The target was the DUF2507 domain-containing protein from Priestia.

Target sequence: MEQREKQELDSLEEVEKEEERPSVTLEETIPLFGYELLRDIVLPDILGKETDNISYWAGKNIARVYPQPSLADLQTFFIRAGWGTLTLKKEQRSSLEFELSGPSVERRLHNKETCSFQLEAGFLAEQIQAQKGYTAEAEQWKKHRNKVVLSIVYDRRDILV

Starting binder: PSEEEADRIVDRYFNSPEFKRASGLTRRERERQQRTFRSFLKRFEGGEEFTAKDALRAYLLLPLPSKTREGEEIADDLLRELLEAIAA

Backbone model:
Amino acid sequence: MEQREKQELDSLEEVEKEEERPSVTLEETIPLFGYELLRDIVLPDILGKETDNISYWAGKNIARVYPQPSLADLQTFFIRAGWGTLTLKKEQRSSLEFELSGPSVERRLHNKETCSFQLEAGFLAEQIQAQKGYTAEAEQWKKHRNKVVLSIVYDRRDILV
Amino acid sequence: PSEEEADRIVDRYFNSPEFKRASGLTRRERERQQRTFRSFLKRFEGGEEFTAKDALRAYLLLPLPSKTREGEEIADDLLRELLEAIAA
Repeated sequence: MEQREKQELDSLEEVEKEEERPSVTLEETIPLFGYELLRDIVLPDILGKETDNISYWAGKNIARVYPQPSLADLQTFFIRAGWGTLTLKKEQRSSLEFELSGPSVERRLHNKETCSFQLEAGFLAEQIQAQKGYTAEAEQWKKHRNKVVLSIVYDRRDILV
Repeated sequence: PSEEEADRIVDRYFNSPEFKRASGLTRRERERQQRTFRSFLKRFEGGEEFTAKDALRAYLLLPLPSKTREGEEIADDLLRELLEAIAA
């Protein structure tokens, strides 16, 4: 009885220690409804018709506060932020095509009155600009089945100094 | 008309050295944001009611960092000048 109690306590301690090192765990999560309430209802009510444009700039600002120097860092940030699973699908001469997927993305796509992915688009554009050293911007996001396509274009002639 | 004056004011601010420095945006990004901001203003020149929420949205549309004193001062000056031009 005492041995099982200590083993359970040790197991809980180990879980907490591991969860502090890796990304967000179940003990650090919130309900998706709470996230959606703030993101897809409250924010658009405040921002109105300008939601997409303001969100794009806000995404660029977030990227400046939280620079992500690699693709792996970007993917980890998207999971931590609850934005979904980010996958690089195509790399072309002057563009990158990302795919955004996962349960939170699928749920948000079903609420099309307030659904916007411009926050993620602005974030990605700024990060790609910093990583590549060229001016970058996002094209309008596109729905593809239950996923989102985020295309970042950059101009190799517009070098950042 | 006041529309032409508003366009001139916006163009002057978005292309000023202070605005370029404070925004940290590239030329293409700044031009895109300028078009976005002008489109927003044109809704109210077309007779749409300008509310207190629209004033907030106007501030948030400007590509100026909220945590810098310079960015806030530029935004305030731009919006004050626009409001004076519309009232004239």

All structures and effects on binding described here came from computation rather than experiment.

## Trial 1: F37Q/L62M

Binder F37, in helix 3, had no lasting target contact, and L62, in helix 4, only grazed target W57. The model suggested that F37Q/L62M greatly diminished binding. No reliable bound structure emerged. Since neither residue had much contact to lose, the pair may have disturbed the binder's own packing.

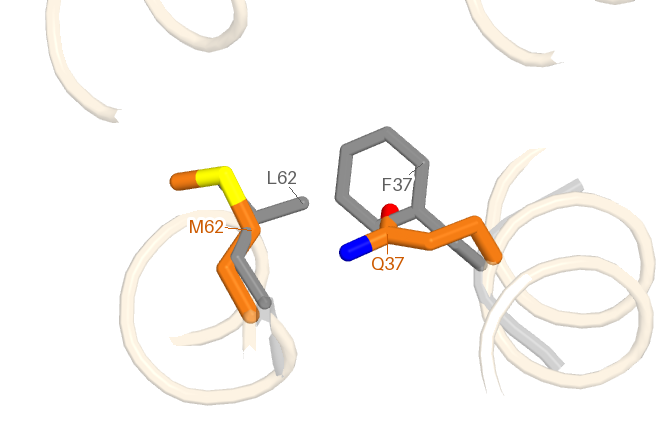
L62M and F37Q, with old side chains gray and new ones orange; target residues, blue in the close-ups, are too distant to appear here. Here and below, any dashes link polar atoms that lie close in one sampled model; a bond that most other predictions lack is treated as absent in the text.

## Trial 2: G24S/L61P

The backbone of binder loop residue G24 hydrogen-bonded to target R64, while L61, in helix 4, lay against target E50, N53 and I54. Computationally, G24S/L61P bound far less favorably than the running best. The model could not place it with confidence. Proline may have distorted the helix, though the loss of a flexible glycine could also have mattered.

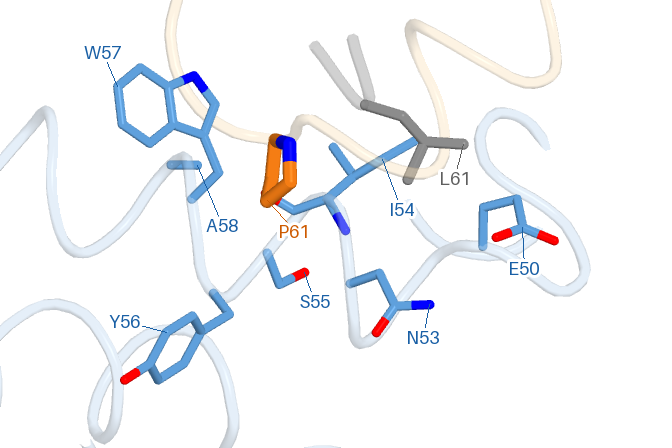
L61P, laid onto the earlier design's pose, with target E50 and N53 through A58.

## Trial 3: T36I

Binder T36, in helix 3, rested against target N53. Compared with the running best, T36I showed a predicted gain in affinity and was carried forward. Isoleucine kept the same partner, and its larger, nonpolar side chain probably covered that part of the target helix better.

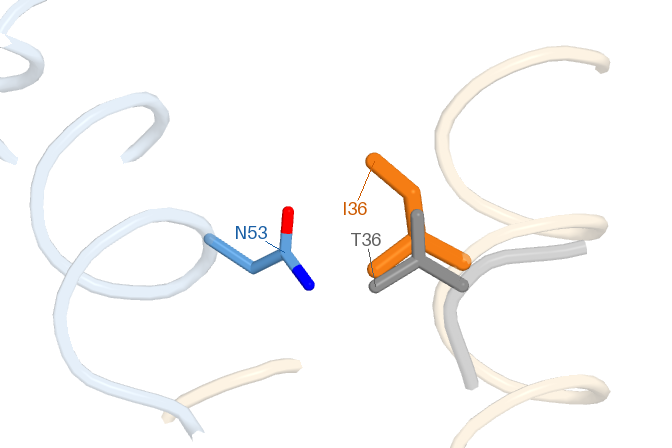
T36I beside target N53.

## Trial 4: F40Y/P63F

Binder F40, in helix 3, contacted target E50, and P63, in helix 4, contacted target W57. According to the model, F40Y/P63F likely left binding about the same, and it was not kept. Y40 still met E50, but F63 had no stable partner. Binder R32 replaced L25 against W57, and binder L64 gained a backbone hydrogen bond to target N61 as S23 and G24 lost theirs to target R64. These exchanges may have balanced out.

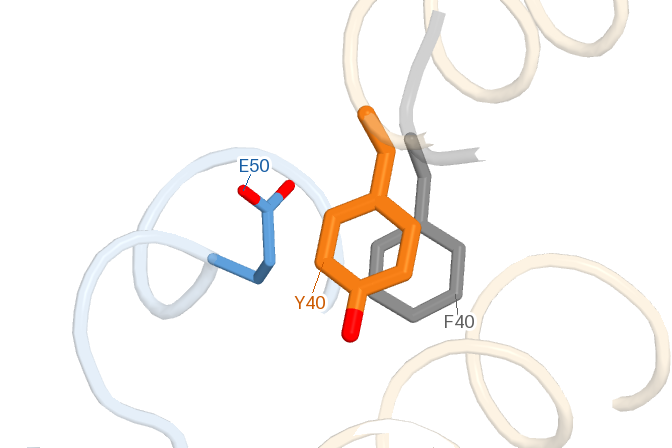
F40Y beside target E50.

## Trial 5: L25A

Binder loop residue L25 leaned on target W57. In the calculation, L25A bound less favorably than the running best. Alanine scarcely reached the ring, and although binder Q33 moved against it, the loop lost its hydrogen bonds to target R64 and T135. Leucine's bulk probably held the loop in place.

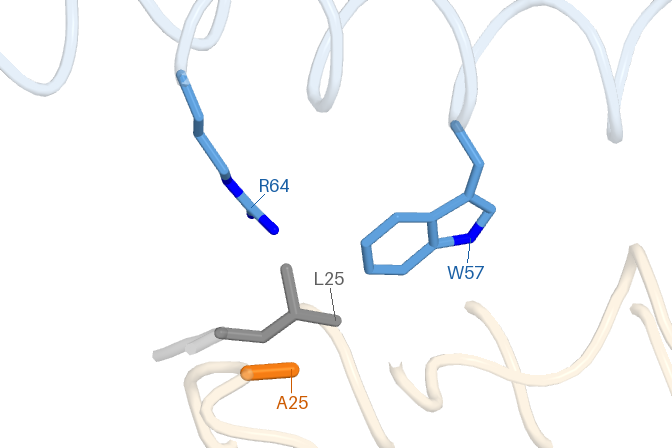
L25A with target W57 and R64.

## Trial 6: R32I/L60M

Binder R32, in helix 3, formed a salt bridge with target E137 and both stacked against and hydrogen-bonded to target Y56. Binder L60, in helix 4, touched target I54. Relative to the running best, R32I/L60M showed a large predicted loss of affinity. Its placement was uncertain. Isoleucine could supply neither of arginine's polar interactions, a plausible cause, although L60M was not tested alone.

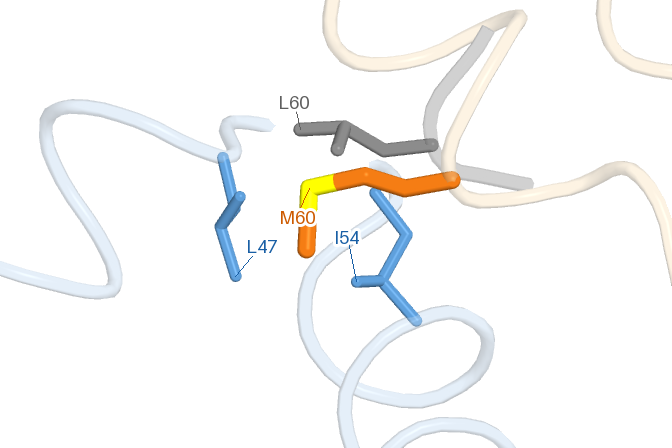
L60M with target L47 and I54.

## Trial 7: G24Y/R32V

Binder G24 provided a backbone hydrogen bond to target R64, and R32 engaged target Y56 and E137. The model indicated that G24Y/R32V sharply weakened binding. Y24 and V32 only brushed R64 and E137, respectively, and binder S23 lost its bond to R64. With the arginine gone, binder E29 sat close to the like-charged E137. Either substitution could have been responsible.

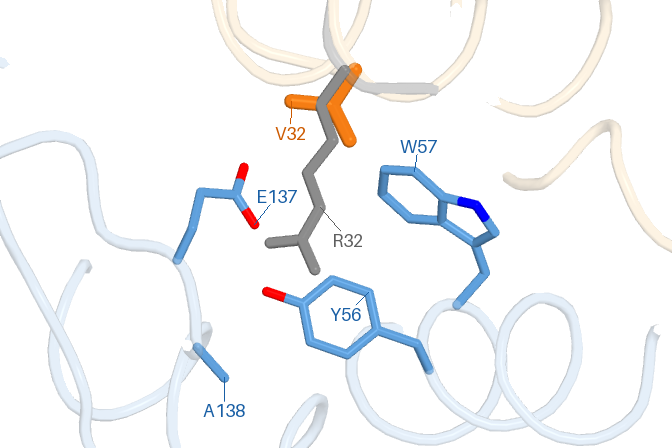
R32V with target Y56, W57, E137 and A138.

## Trial 8: L62M

Binder L62, which grazed target W57, was now changed alone. Computationally, L62M bound less well than the running best. Methionine made no lasting contact, and binder G24 lost its hydrogen bond to target R64, suggesting an indirect shift. The loss was milder than in trial 1, hinting that F37Q had added harm there, though that binder also lacked T36I.

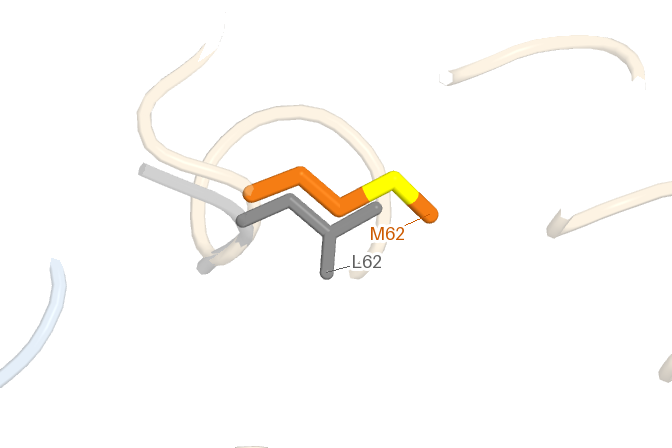
L62M, with no target residue near enough to draw.

## Trial 9: R43Y/L64W

Binder R43, in helix 3, formed a salt bridge with target E50 and lay against the like-charged target K49. Binder L64, in helix 4, just reached target W57. Against the running best, R43Y/L64W showed a steep drop in predicted affinity. No dependable complex was modelled. The missing positive charge, tryptophan's bulk or both could explain this.

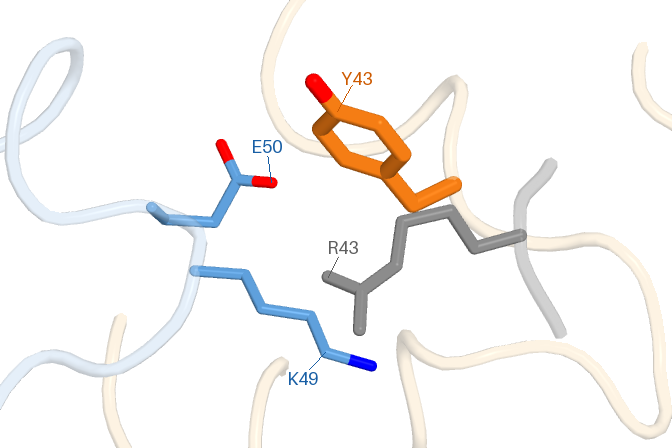
R43Y with target K49 and E50.

## Trial 10: L64W

Binder L64, lightly touching target W57, was next substituted alone. By the model's account, L64W greatly diminished binding. Tryptophan only skimmed target W57 and N61, while binder S23, G24 and T26 lost their hydrogen bonds to the target. The large ring probably displaced that loop. Trial 9 therefore said little about R43Y itself.

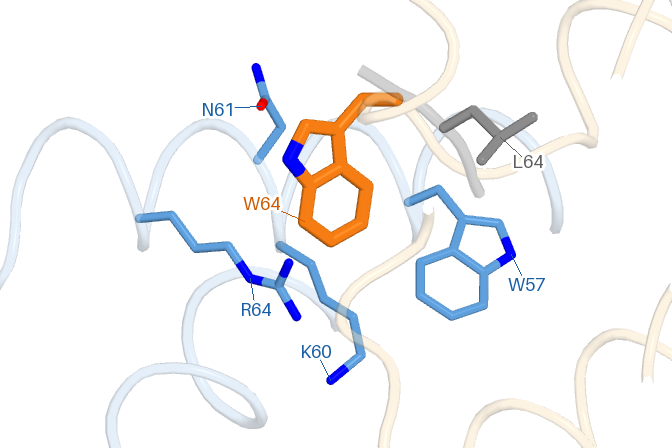
L64W with target W57, K60, N61 and R64.

## Trial 11: P63R/A85V

Binder P63 lay against target W57, and A85, in helix 5, had no lasting target contact. Computationally, P63R/A85V bound far more favorably than the running best and replaced it. Neither new side chain held a contact. Instead, binder E29 and R32 settled against W57 as L25 left it, and S23 and G24 released target R64. The binder seemed to have reseated, but a similar shift in trial 4 brought no gain, so the contacts did not fully explain the result.

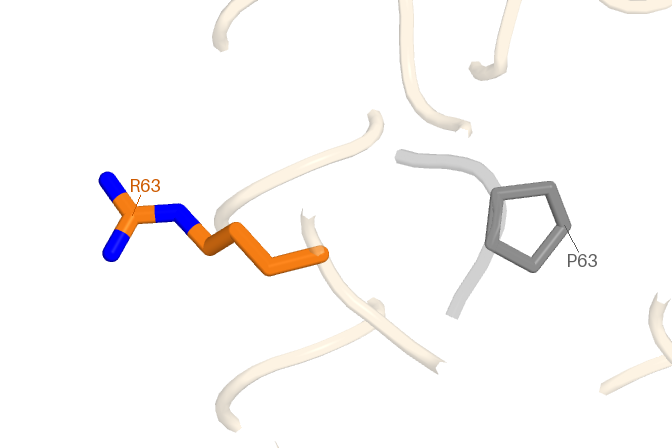
P63R, with the old binder laid onto the new pose and no target residue near enough to draw.

## Trial 12: E49G/P65M

In the binder's loops, E49 had no stable target partner and P65 rested on target W57. Compared with the running best, E49G/P65M showed essentially no change in predicted affinity and was not adopted. G49 made no contact, and M65 stayed on W57. Binder L25 and L64 joined it there as Q33 withdrew, and L64 also reached target A58, apparently an even trade.

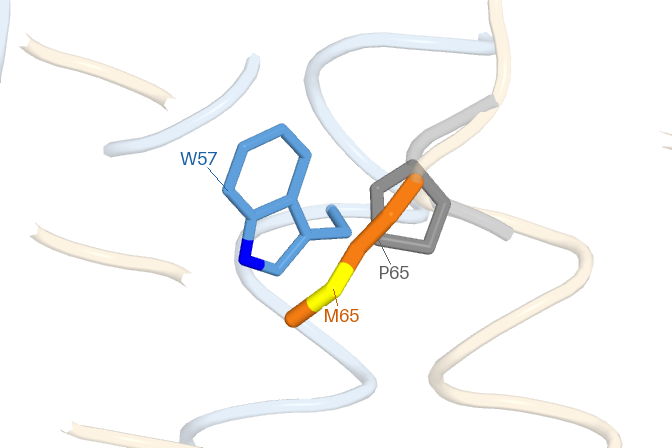
P65M beside target W57.

## Trial 13: L60Y/K67A

Binder L60 touched target I54, and loop residue K67 lay along target R64 despite their shared charge. The model suggested that L60Y/K67A strongly reduced binding. Y60 kept the I54 contact, A67 hardly reached R64, and binder R28 gained contacts with target T135 and E137. Tyrosine may have fitted poorly, or lysine's long chain may have been worth more than its repulsion cost.

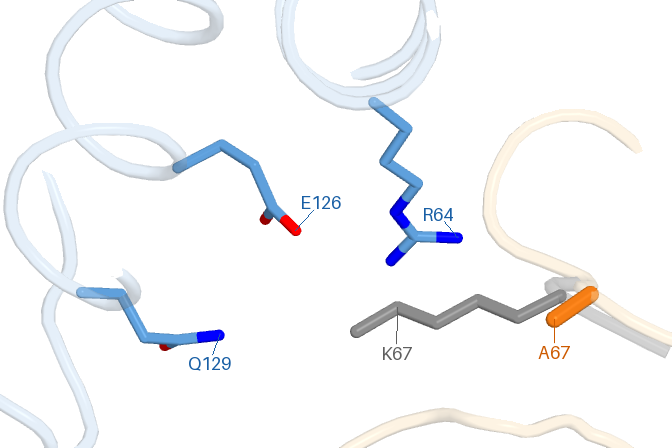
K67A with target R64, E126 and Q129.

## Trial 14: P65E

Binder P65 sat against target W57. In the calculation, P65E bound less favorably than the running best. Glutamate kept that contact and added a hydrogen bond to W57, where binder L25 replaced Q33. Binder R27 also gained salt bridges to target D155 and D158. These contacts did not explain the loss; partly burying a charge against the ring may have been costly.

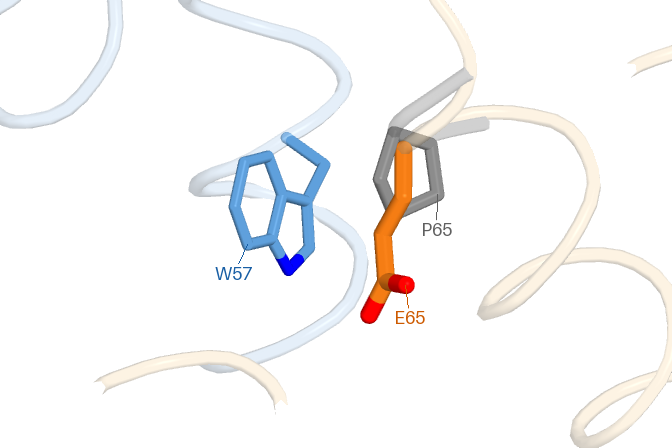
P65E beside target W57.

## Trial 15: R43H/L60G

Binder R43 paired with target E50 beside K49, and L60 covered target I54. Relative to the running best, R43H/L60G showed a large predicted loss of affinity. The model found no convincing bound arrangement. Histidine is shorter and mostly uncharged, while glycine removes a nonpolar contact and destabilizes helices, so both could have contributed.

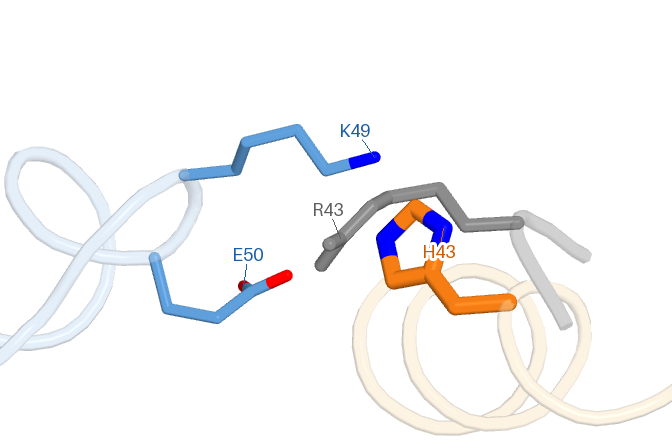
R43H with target K49 and E50.

## Trial 16: F37L/L79F

Neither binder F37 nor L79, in helix 5, held a target contact. According to the model, F37L/L79F likely enhanced binding, and it became the running best. Both positions stayed off the target, and the only added contact was binder R28 against target E137. Repacking within the binder may have helped, with leucine preserving the nonpolar character that glutamine had removed in trial 1.

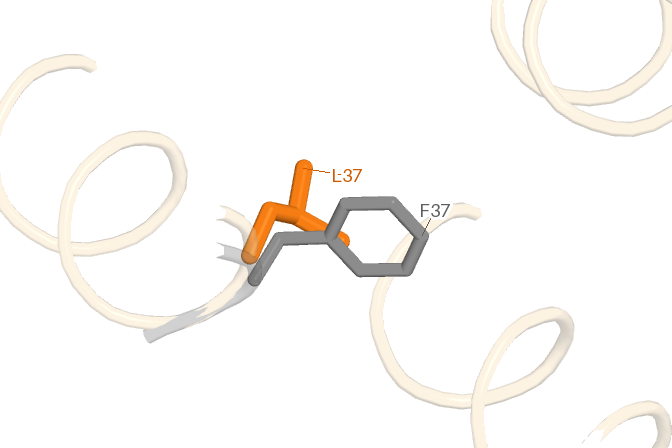
F37L, with no target residue near enough to draw.

## Trial 17: K42A/P65S

Binder K42, in helix 3, had no lasting target contact, and P65 lay on target W57. Computationally, K42A/P65S bound comparably to the running best and was not kept. A42 made no contact and S65 remained on W57. Binder Q33 gained a hydrogen bond to W57, and binder E48 a salt bridge to target K49. Position 65 seemed to tolerate varied uncharged side chains.

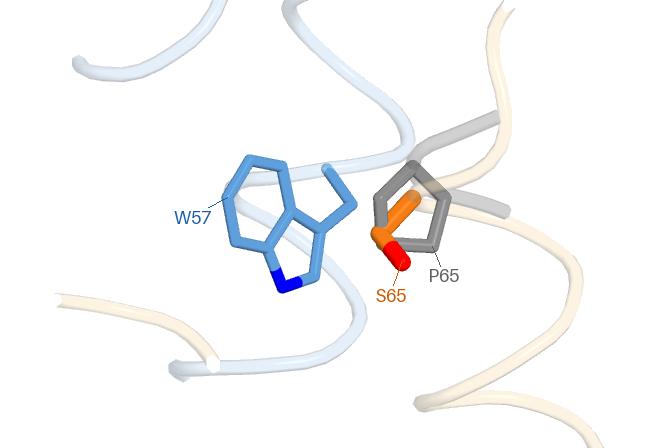
P65S beside target W57.

## What the predictions favored

The best design carried T36I/F37L/P63R/L79F/A85V. It had a confidently modelled interface and was predicted to bind far better than the starting binder.

Final binder: PSEEEADRIVDRYFNSPEFKRASGLTRRERERQQRILRSFLKRFEGGEEFTAKDALRAYLLLRLPSKTREGEEIADDLFRELLEVIAA

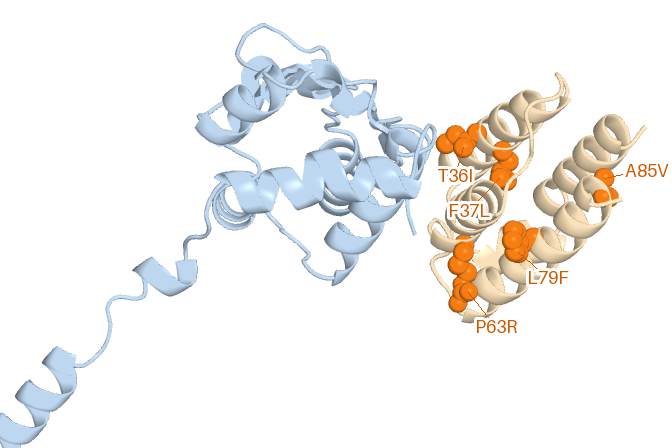
The final complex, with the target pale blue, the binder pale orange and the substituted side chains as orange spheres.

The predictions favored covering the target helix that carries N53, I54 and W57. Binder E29, R32, Q33, I36 and P65 surrounded W57, and L60 and L61 lay on I54. Isoleucine in place of threonine at 36 was the only gain traced to a single substitution. The other gains came from pairs without direct contacts, pointing to the value of the binder's own shape.

Charged residues flanked this patch. Binder R27, R28, R32, R43 and K67 paired with target D158, D155, E137, E50 and E126, respectively, and binder E29 with target K60. Binder R57 hydrogen-bonded to the backbone of target I46 and L47, and the aromatic F40 rested on target E50.

The predictions favored keeping arginine at binder positions 32 and 43 and leucine at 60 and 61, although these were only changed in pairs. Single substitutions argued against tryptophan at 64, methionine at 62, glutamate at 65 and, in the earlier binding arrangement, alanine at 25. Extra hydrogen bonds or salt bridges did not by themselves improve predicted binding.